Designing a minibinder for integration host factor subunit alpha

Target, integration host factor subunit alpha from Pseudomonadota: MGKSVIRADLAESIYQQIGLSRSESADIVATILEEVSLSLEKGETVKISSFGSFSVRSKSERIGRNPKTGQEVPITPRRVLSFRPSHILRDRLNDD

Starting binder: SKELIEETLEILREQAGKLSPEIAEMIEKLIEEYEETGEINEILIYKIAQALDDEIDESDEEEEENIEKAMIILLVVLALN

Predicted structure:
């Protein structure tokens, strides 16, 4: 599995023995970040097995209170990212 | 794949400068552990992601954007791992 991929890379890569250049890596990561951002903006959930999920939720419109003045202020709805851990991960949580 | 993880961690390090000091410290610890062991500590990623999720409800719009970018970067680290 991993060895087969590595052997193919070596056989092809007389020019690429040290892996990707910094520039190639930066371009690929930027593309991945953009694709993930667009997926989440569409409201799709990204689930990581045994870890949790990342999704978009709405902050509800509600009436807050300015603590300095006591004046009621509206909190407008906004879409934010949310993380929800799996129960498996929560059971393995430690302080390290 | 290690080259991609390392590039993503550098982006995360830069993003840490825009986050609370407590979260930035956890991000530095994650990167230091990777540099020492070659492995991503997923428990620490969970702690960082949970801290980001806790802060986002009380954040203004600029802070929300910084937090959301950090969440996306962490997600990419997990996906590459």
């Amino acid at each position: 599995m991993g060895k087969s991929v590595i052997r193919a890379d070596l056989a092809e890569s007389i020019y690429q023995q040290i892996g990707l250049s910094r520039s190639e890596s930066a371009d690929i990561v930027a593309t991945i970040l953009e694709e993930v951002s667009l997926s989440l903006e569409k409201g799709e959930t990204v689930k990581i097995s045994s870890f949790g999920s990342f999704s978009v939720r709405s902050k509800s419109e509600r009436i807050g209170r300015n603590p300095k003045t006591g004046q009621e202020v509206p909190i407008t709805p906004r879409r934010v990212l949310s993380f929800r851990p799996s129960h498996i991960l929560r059971d393995r949580l430690n302080d390290d | 794949s290690k080259e991609l993880i390392e590039e993503t961690l550098e982006i995360l390090r830069e993003q840490a400068g825009k986050l609370s000091p407590e979260i930035a410290e956890m991000i530095e610890k994650l990167i230091e552990e990777y540099e020492e062991t070659g492995e991503i500590n997923e428990i620490l990623i969970y702690k960082i992601a949970q801290a980001l999720d806790d802060e986002i409800d009380e954040s203004d719009e600029e802070e929300e954007e910084n937090i959301e970018k950090a969440m996306i970067i962490l997600l990419v680290v997990l996906a590459l791992n």

All structures and outcomes below are computed predictions, and none has been tested in the laboratory.

Mutant 1. The edits E61P and L78F are together disfavored by the calculation. In the parent sequence, Leu78 rests against target Phe51, while Glu61 only grazes target Arg78. The mutant has no reliable bound pose. Both edits lie in binder helix 4, where proline could disturb the backbone and phenylalanine could crowd the interface.

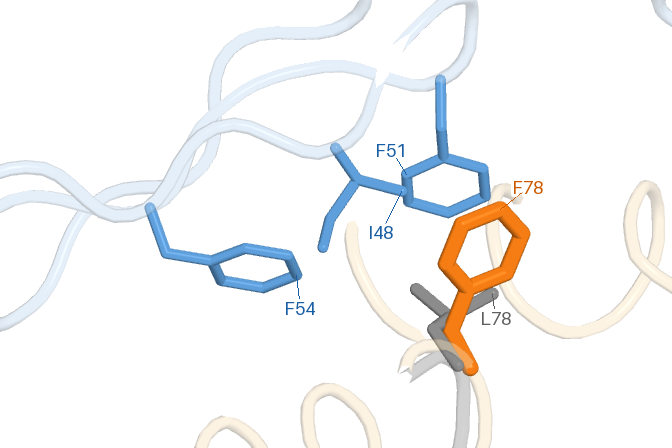
L78F overlaid on the parent pose near target Ile48, Phe51 and Phe54, with the old side chain gray, the new one orange and target residues blue. Each close-up shows one of several predicted models, with close polar atoms joined by dashes; only those that persist from model to model count as bonds in the text.

Mutant 2. A79I is computed to be strongly favorable. Ala79, in helix 4, has no stable target contact, whereas isoleucine lightly touches target Val36 and Ile48. Binder Glu42, Met71 and Leu78 also gain contacts, with target Phe51, Ser82 and Ile48 respectively. The direct contact seems too small to explain the gain, so the larger hydrophobic side chain may help seat the whole helix. This mutant becomes the parent sequence.

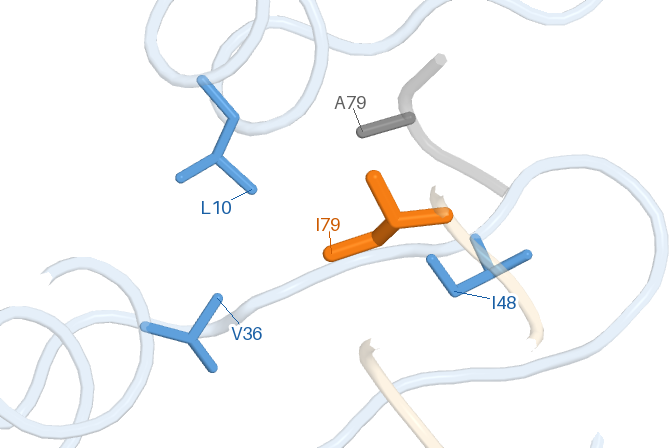
A79I beside target Leu10, Val36 and Ile48.

Mutant 3. Combining E7M, Y46M, E63S and L75F is predicted to be highly deleterious, and no dependable pose remains. In the parent, Tyr46 of helix 3 lies against target Phe51, Phe83, Pro85, Leu89 and Leu93, and Leu75 of helix 4 meets target Val36, Val46, Ile48 and Phe54. Losing the broad ring or overfilling the leucine's site could each be responsible, though neither is tested alone.

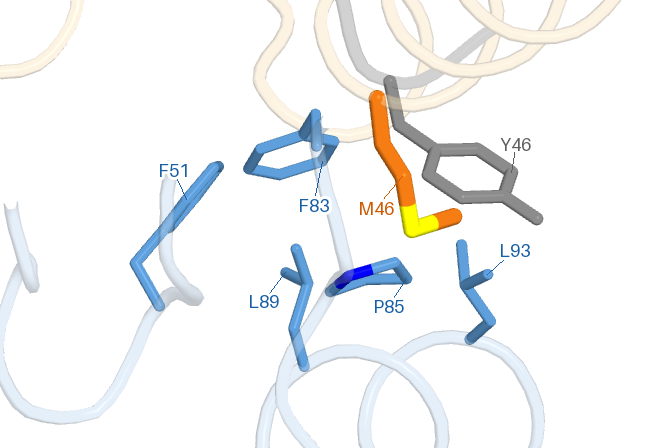
Y46M among target Phe51, Phe83, Pro85, Leu89 and Leu93.

Mutant 4. E42D, I45F, E61D and I79V are expected to reduce affinity sharply. Binder Glu42 and Ile45 both touch target Phe51 in the parent, and Glu42 forms a salt bridge with target Arg92. The model cannot place the mutant with confidence. Three side chains become shorter and one bulkier, so lost reach and crowding are both plausible.

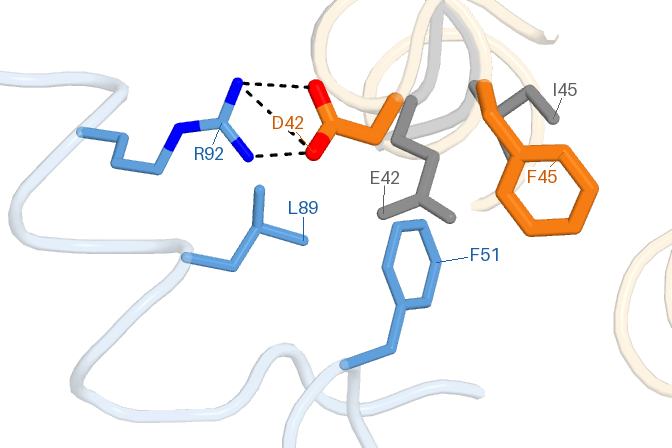
E42D and I45F near target Phe51, Leu89 and Arg92.

Mutant 5. The calculation strongly disfavors A49Q, D53K, E63Y and L75K together. The parent's Ala49 touches target Phe83, and its Asp53 hydrogen-bonds to target Ser82 and the Phe83 backbone. No credible complex emerges after the edits. Lysine cannot accept hydrogen bonds as aspartate does, and at position 75 it would bring a charge into a hydrophobic patch; either may contribute.

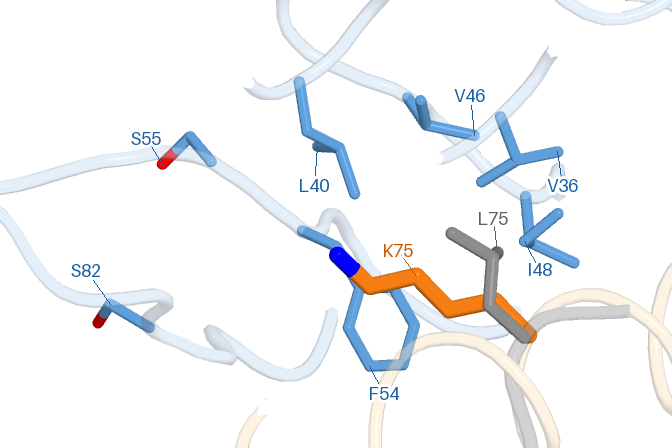
L75K overlaid on the parent pose, with target Val36, Val46, Ile48 and Phe54.

Mutant 6. The pair I43G and E58R is computed to be unfavorable. In helix 3, glycine keeps only a trace of the contact Ile43 makes with target Leu93. Arg58 gives up the glutamate's salt bridge to target Arg62 and merely brushes target Lys59, and the bridge from binder Glu42 to target Arg92 also disappears. A positive charge probably suits this basic loop poorly, and glycine may loosen the helix.

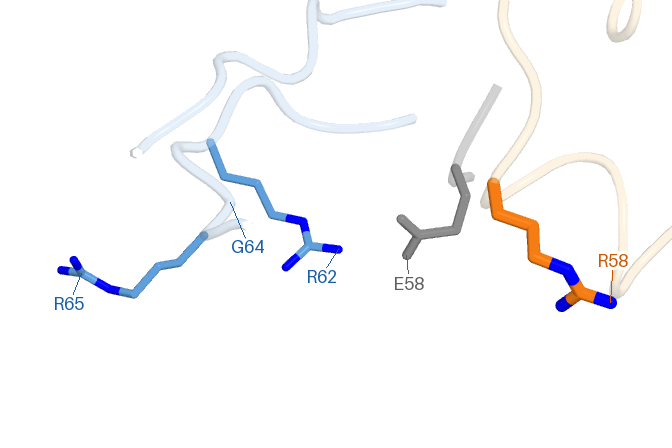
E58R near target Arg62, Gly64 and Arg65.

Mutant 7. A49L with D57E is expected to enhance affinity. Where Ala49 of helix 3 reaches only target Phe83, leucine reaches Phe51, Phe54 and Phe83, apparently filling space among the rings. Binder Glu57 keeps the salt bridge to target Arg57 and adds a backbone hydrogen bond to target Lys59. Either edit could account for the gain, and both are carried forward.

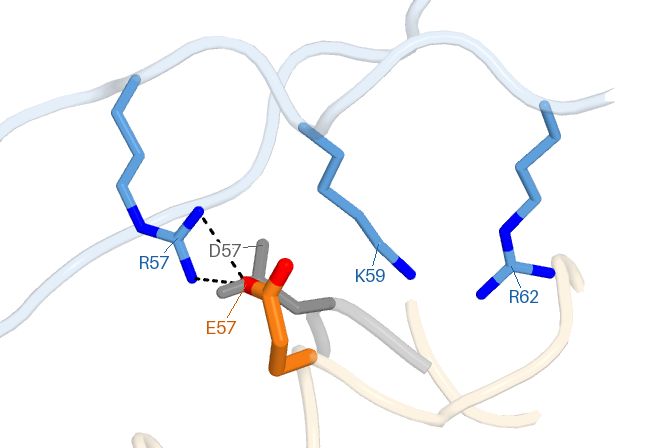
D57E with target Arg57, Lys59 and Arg62.

Mutant 8. E7I is predicted to be neutral. In helix 1, isoleucine keeps the glutamate's contacts with target Ser25, Ala26 and Val29 and adds Arg22. Binder Glu10 gains a salt bridge to that arginine, but binder Glu3 and Leu4 leave target Leu20. The gains and losses seem to cancel, and the parent sequence stays.

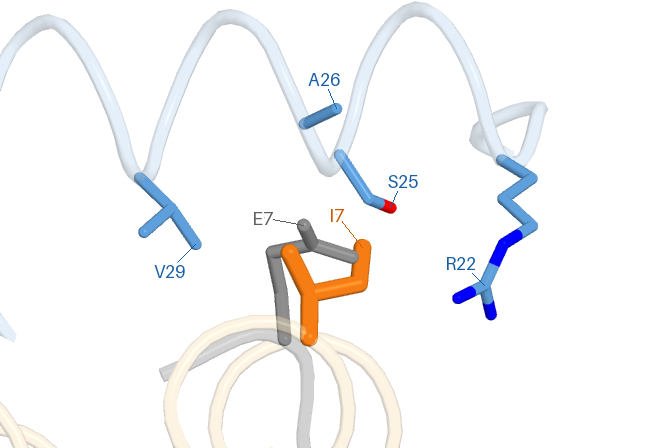
E7I against target Arg22, Ser25, Ala26 and Val29.

Mutant 9. E3Y, E7F, L75W and V76W are heavily disfavored by the calculation, which finds no convincing pose. In the parent, Val76 sits against target Ile32 and Leu33, next to the hydrophobic site of binder Leu75. Two adjacent tryptophans may be too large here, although the new rings in helix 1 could also interfere.

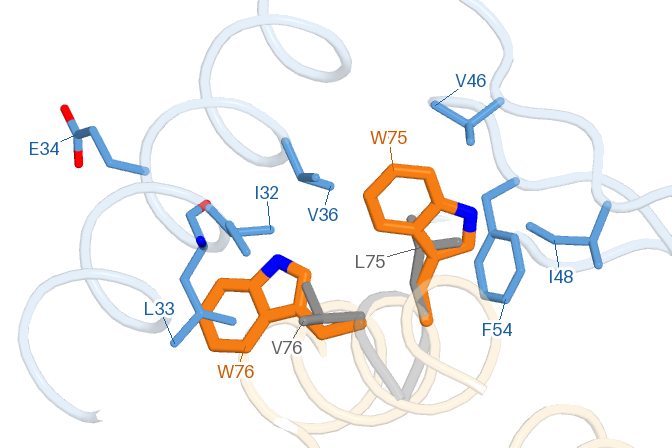
L75W and V76W overlaid on the parent pose, near target Ile32, Leu33, Val36, Ile48 and Phe54.

Mutant 10. L49Y alone is computed to be very unfavorable. Of the leucine's three partners, target Phe51, Phe54 and Phe83, tyrosine keeps only Phe54. Further away, binder Glu68 loses its hydrogen bond to the backbone of target Leu81. The rigid, hydroxyl-bearing ring probably fits this nonpolar site badly and disturbs the surrounding interface.

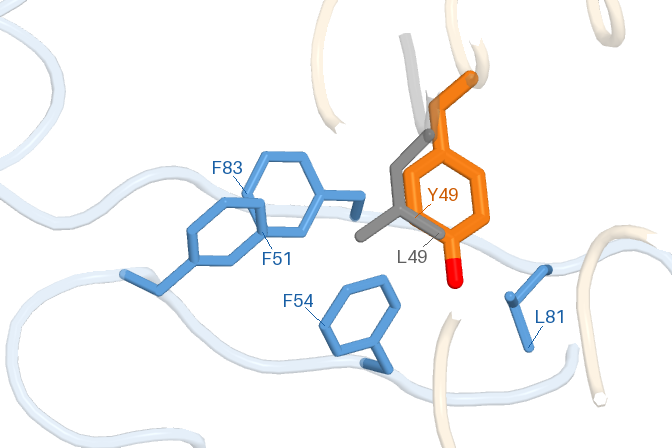
L49Y among target Phe51, Phe54, Leu81 and Phe83.

Mutant 11. For L49V with E58L, a large drop in affinity is expected. Valine still touches target Phe54 and Phe83 but no longer Phe51, and binder position 58 loses its faint contact with target Arg62. Several helix 4 contacts also go. Valine may be too short, though removing an acid near the target's basic loop could matter too.

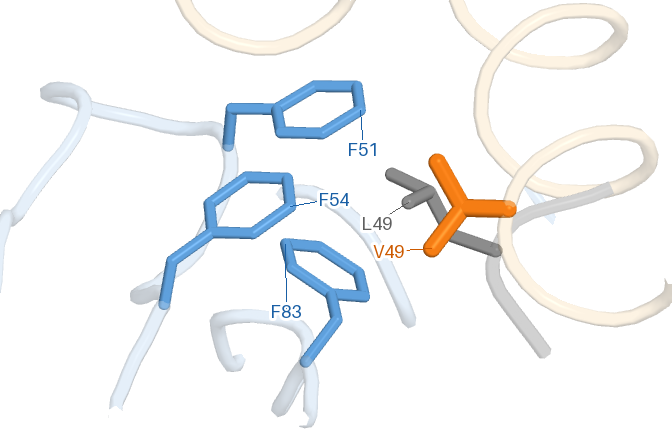
L49V with target Phe51, Phe54 and Phe83.

Mutant 12. L4E, Q50M, E68A and L75A are predicted to be deleterious as a set. Binder Met50 gains packing on target Phe83 and Pro85, but Glu4 loses target Leu20, Ala68 loses the hydrogen bond to the target Leu81 backbone, and Ala75 retains only target Phe54. The binder also shifts on the target, which makes the cost hard to assign.

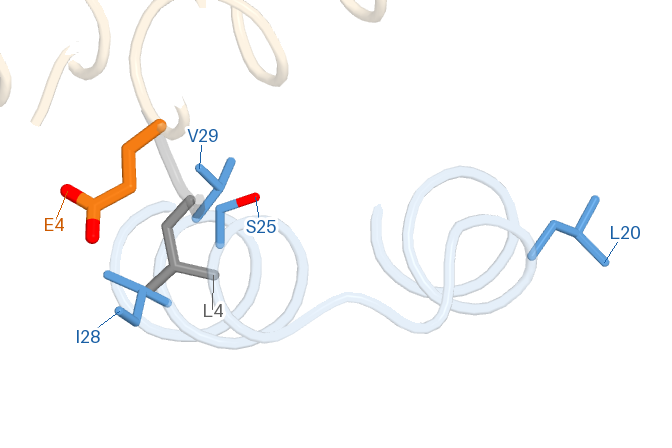
L4E near target Leu20, Ser25, Ile28 and Val29.

Mutant 13. Together, L4V, Q50N, L75I and L78Y are computed to be highly unfavorable. In the parent, Leu78 lies against target Ile48, Phe51 and Phe54, while the mutant's placement is uncertain. Valine and isoleucine branch closer to the backbone than leucine, and tyrosine adds bulk and polarity, so poor fit is possible at several sites.

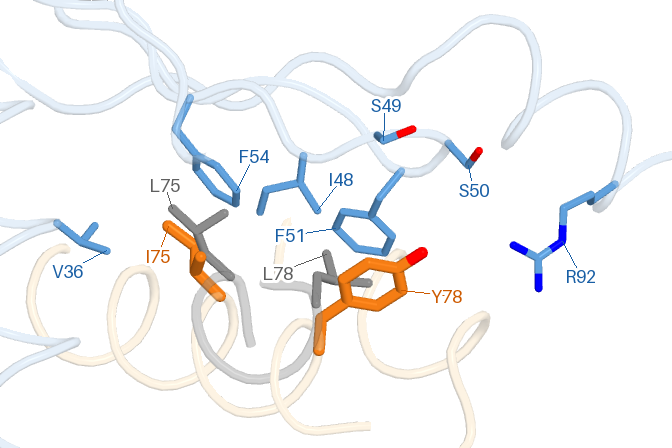
L75I and L78Y near target Val36, Ile48, Phe51 and Phe54.

Mutant 14. D53R with L75V is strongly disfavored by the calculation. The parent's hydrogen bond from Asp53 to the target Phe83 backbone and its Leu75 packing give way to no reliable pose. As in mutant 5, a long basic residue at 53 accompanies an edit at 75, so their effects cannot be separated.

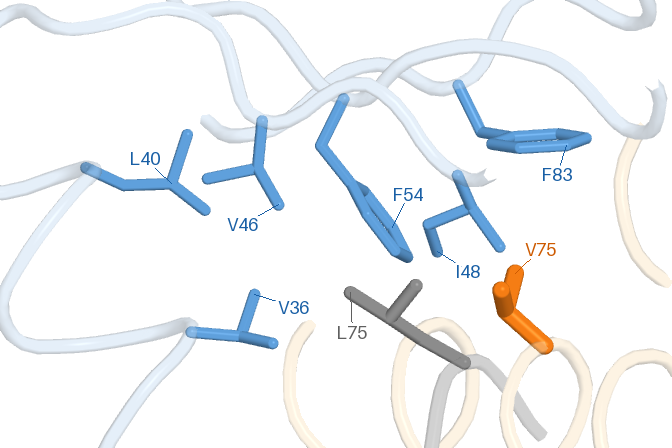
L75V with target Val36, Val46, Ile48 and Phe54.

Mutant 15. The prediction for I43L and I79L is neutral. Binder Leu43 keeps the contact with target Leu93, and Leu79 packs against target Arg7 and Ile48, where isoleucine skims Val36 and Ile48. Both sites seem to accept either isomer. The parent sequence is retained.

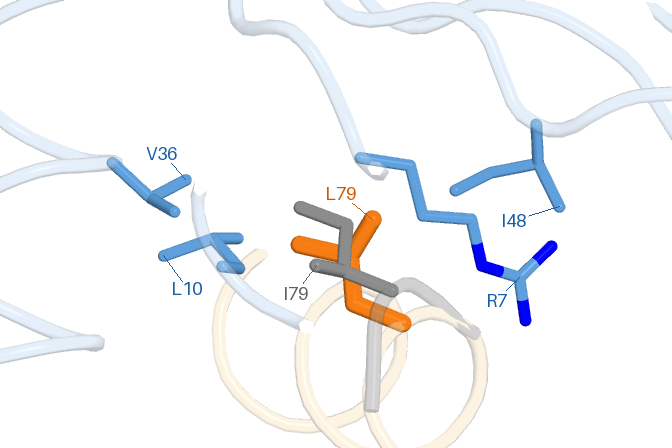
I79L beside target Arg7, Leu10, Val36 and Ile48.

Mutant 16. E7I, D53N, M71F and L75A are jointly favored by the calculation. Binder Ile7 covers the same target residues as glutamate, and Asn53 preserves the hydrogen bond to the target Phe83 backbone. Phe71 trades target Phe83 for Phe54, while Ala75 keeps only Phe54, and binder Ile72 and Val76 take up contact with target Val36. The new ring may compensate for the smaller residue one turn away, but no single edit can be credited. All four enter the parent sequence.

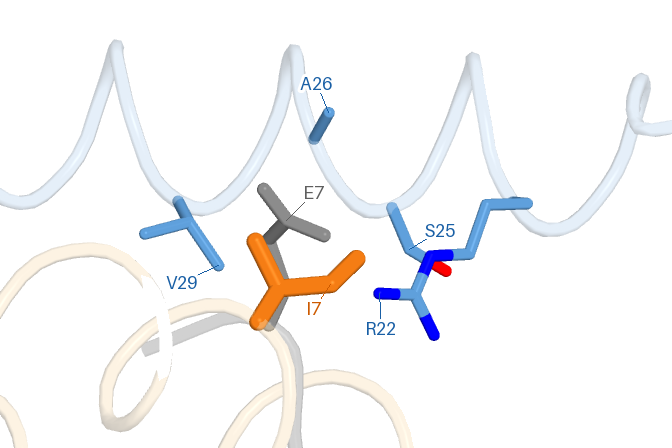
E7I with target Arg22, Ser25, Ala26 and Val29.

Mutant 17. I72R is expected to leave affinity about unchanged. In helix 4, arginine keeps contact with target Ser37 and Leu81 but lets go of Leu33 and Val36, and binder Val76 also loses Val36. The lost contacts do not explain the tie; perhaps the arginine's long stem packs while its charge reaches water. The edit is not kept.

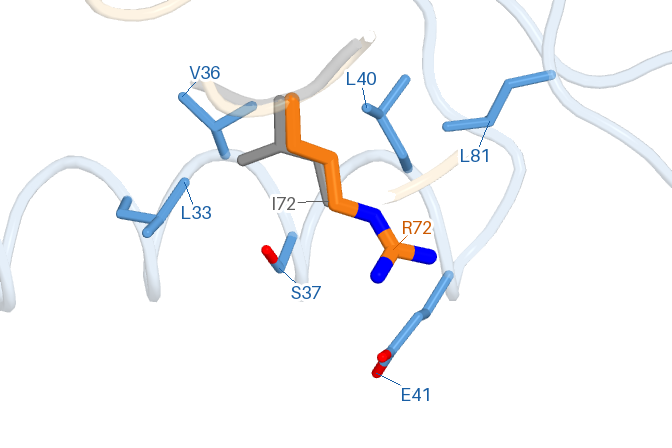
I72R near target Leu33, Val36, Ser37, Glu41 and Leu81.

Mutant 18. E10K, L49F, E68K and L78M are predicted to be severely deleterious. Binder Lys10 replaces a salt bridge to target Arg22 with a close pairing of like charges. Lys68 gains a bridge to target Glu41 but loses the hydrogen bond to the target Leu81 backbone, and Met78 loses target Phe54. Phe49 keeps all three aromatic partners, so the contacts point more toward the other edits, without clearing it.

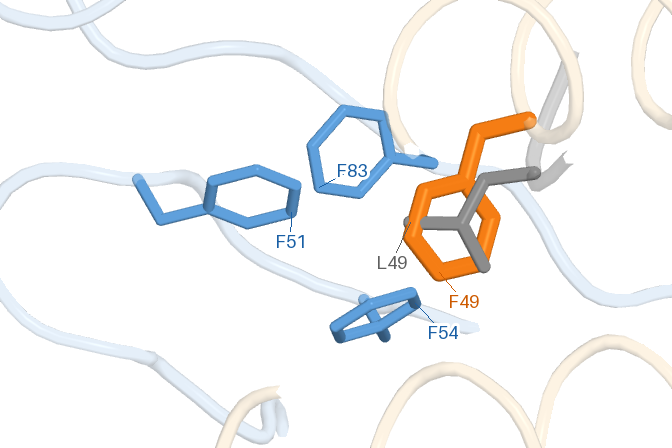
L49F among target Phe51, Phe54 and Phe83.

The best design overall is mutant 16, which carries E7I, A49L, D53N, D57E, M71F, L75A and A79I. It is strongly favored over the starting binder, and its interface is modelled with confidence.

Final binder: SKELIEITLEILREQAGKLSPEIAEMIEKLIEEYEETGEINEILIYKILQALNDEIEESDEEEEENIEKAFIILAVVLILN

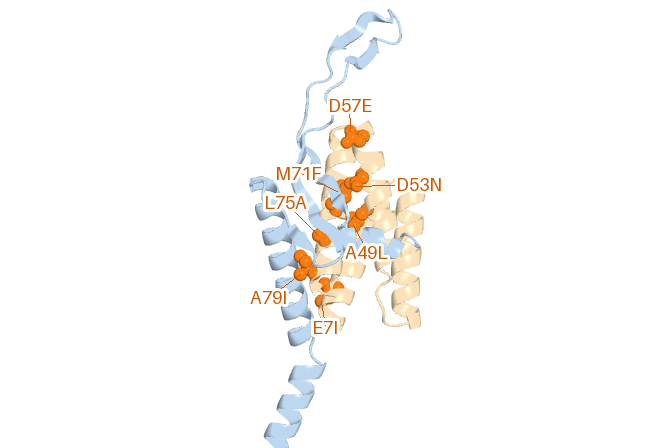
The final complex, with the target pale blue, the binder pale orange and side chains that differ from the start as orange spheres.

The predictions favor a closely fitted hydrophobic center over target Ile48, Phe51, Phe54 and Phe83. On the binder, this means leucine at 49 and isoleucine or leucine at 79, alongside the retained Tyr46 and Leu78. Phenylalanine at 71 is favored in combination with alanine at 75. Binder Leu4, Ile7 and Val76 cover the target helix running through Ser25 to Val36, although position 7 also accepts glutamate and nearby position 72 accepts arginine.

Around this center, the favored designs keep aspartate or asparagine at 53 and glutamate at 68 to hydrogen-bond with the backbone of target Phe83 and Leu81. Acidic residues at binder positions 10, 58 and 64 face target Arg22, Arg62, Lys59 and Arg78.

The clearest edit to avoid is tyrosine at 49. Evidence from combined edits also argues against positive charges at 10, 53, 58 and 68, aromatic residues at 78, and bulky, charged or beta-branched residues at 75.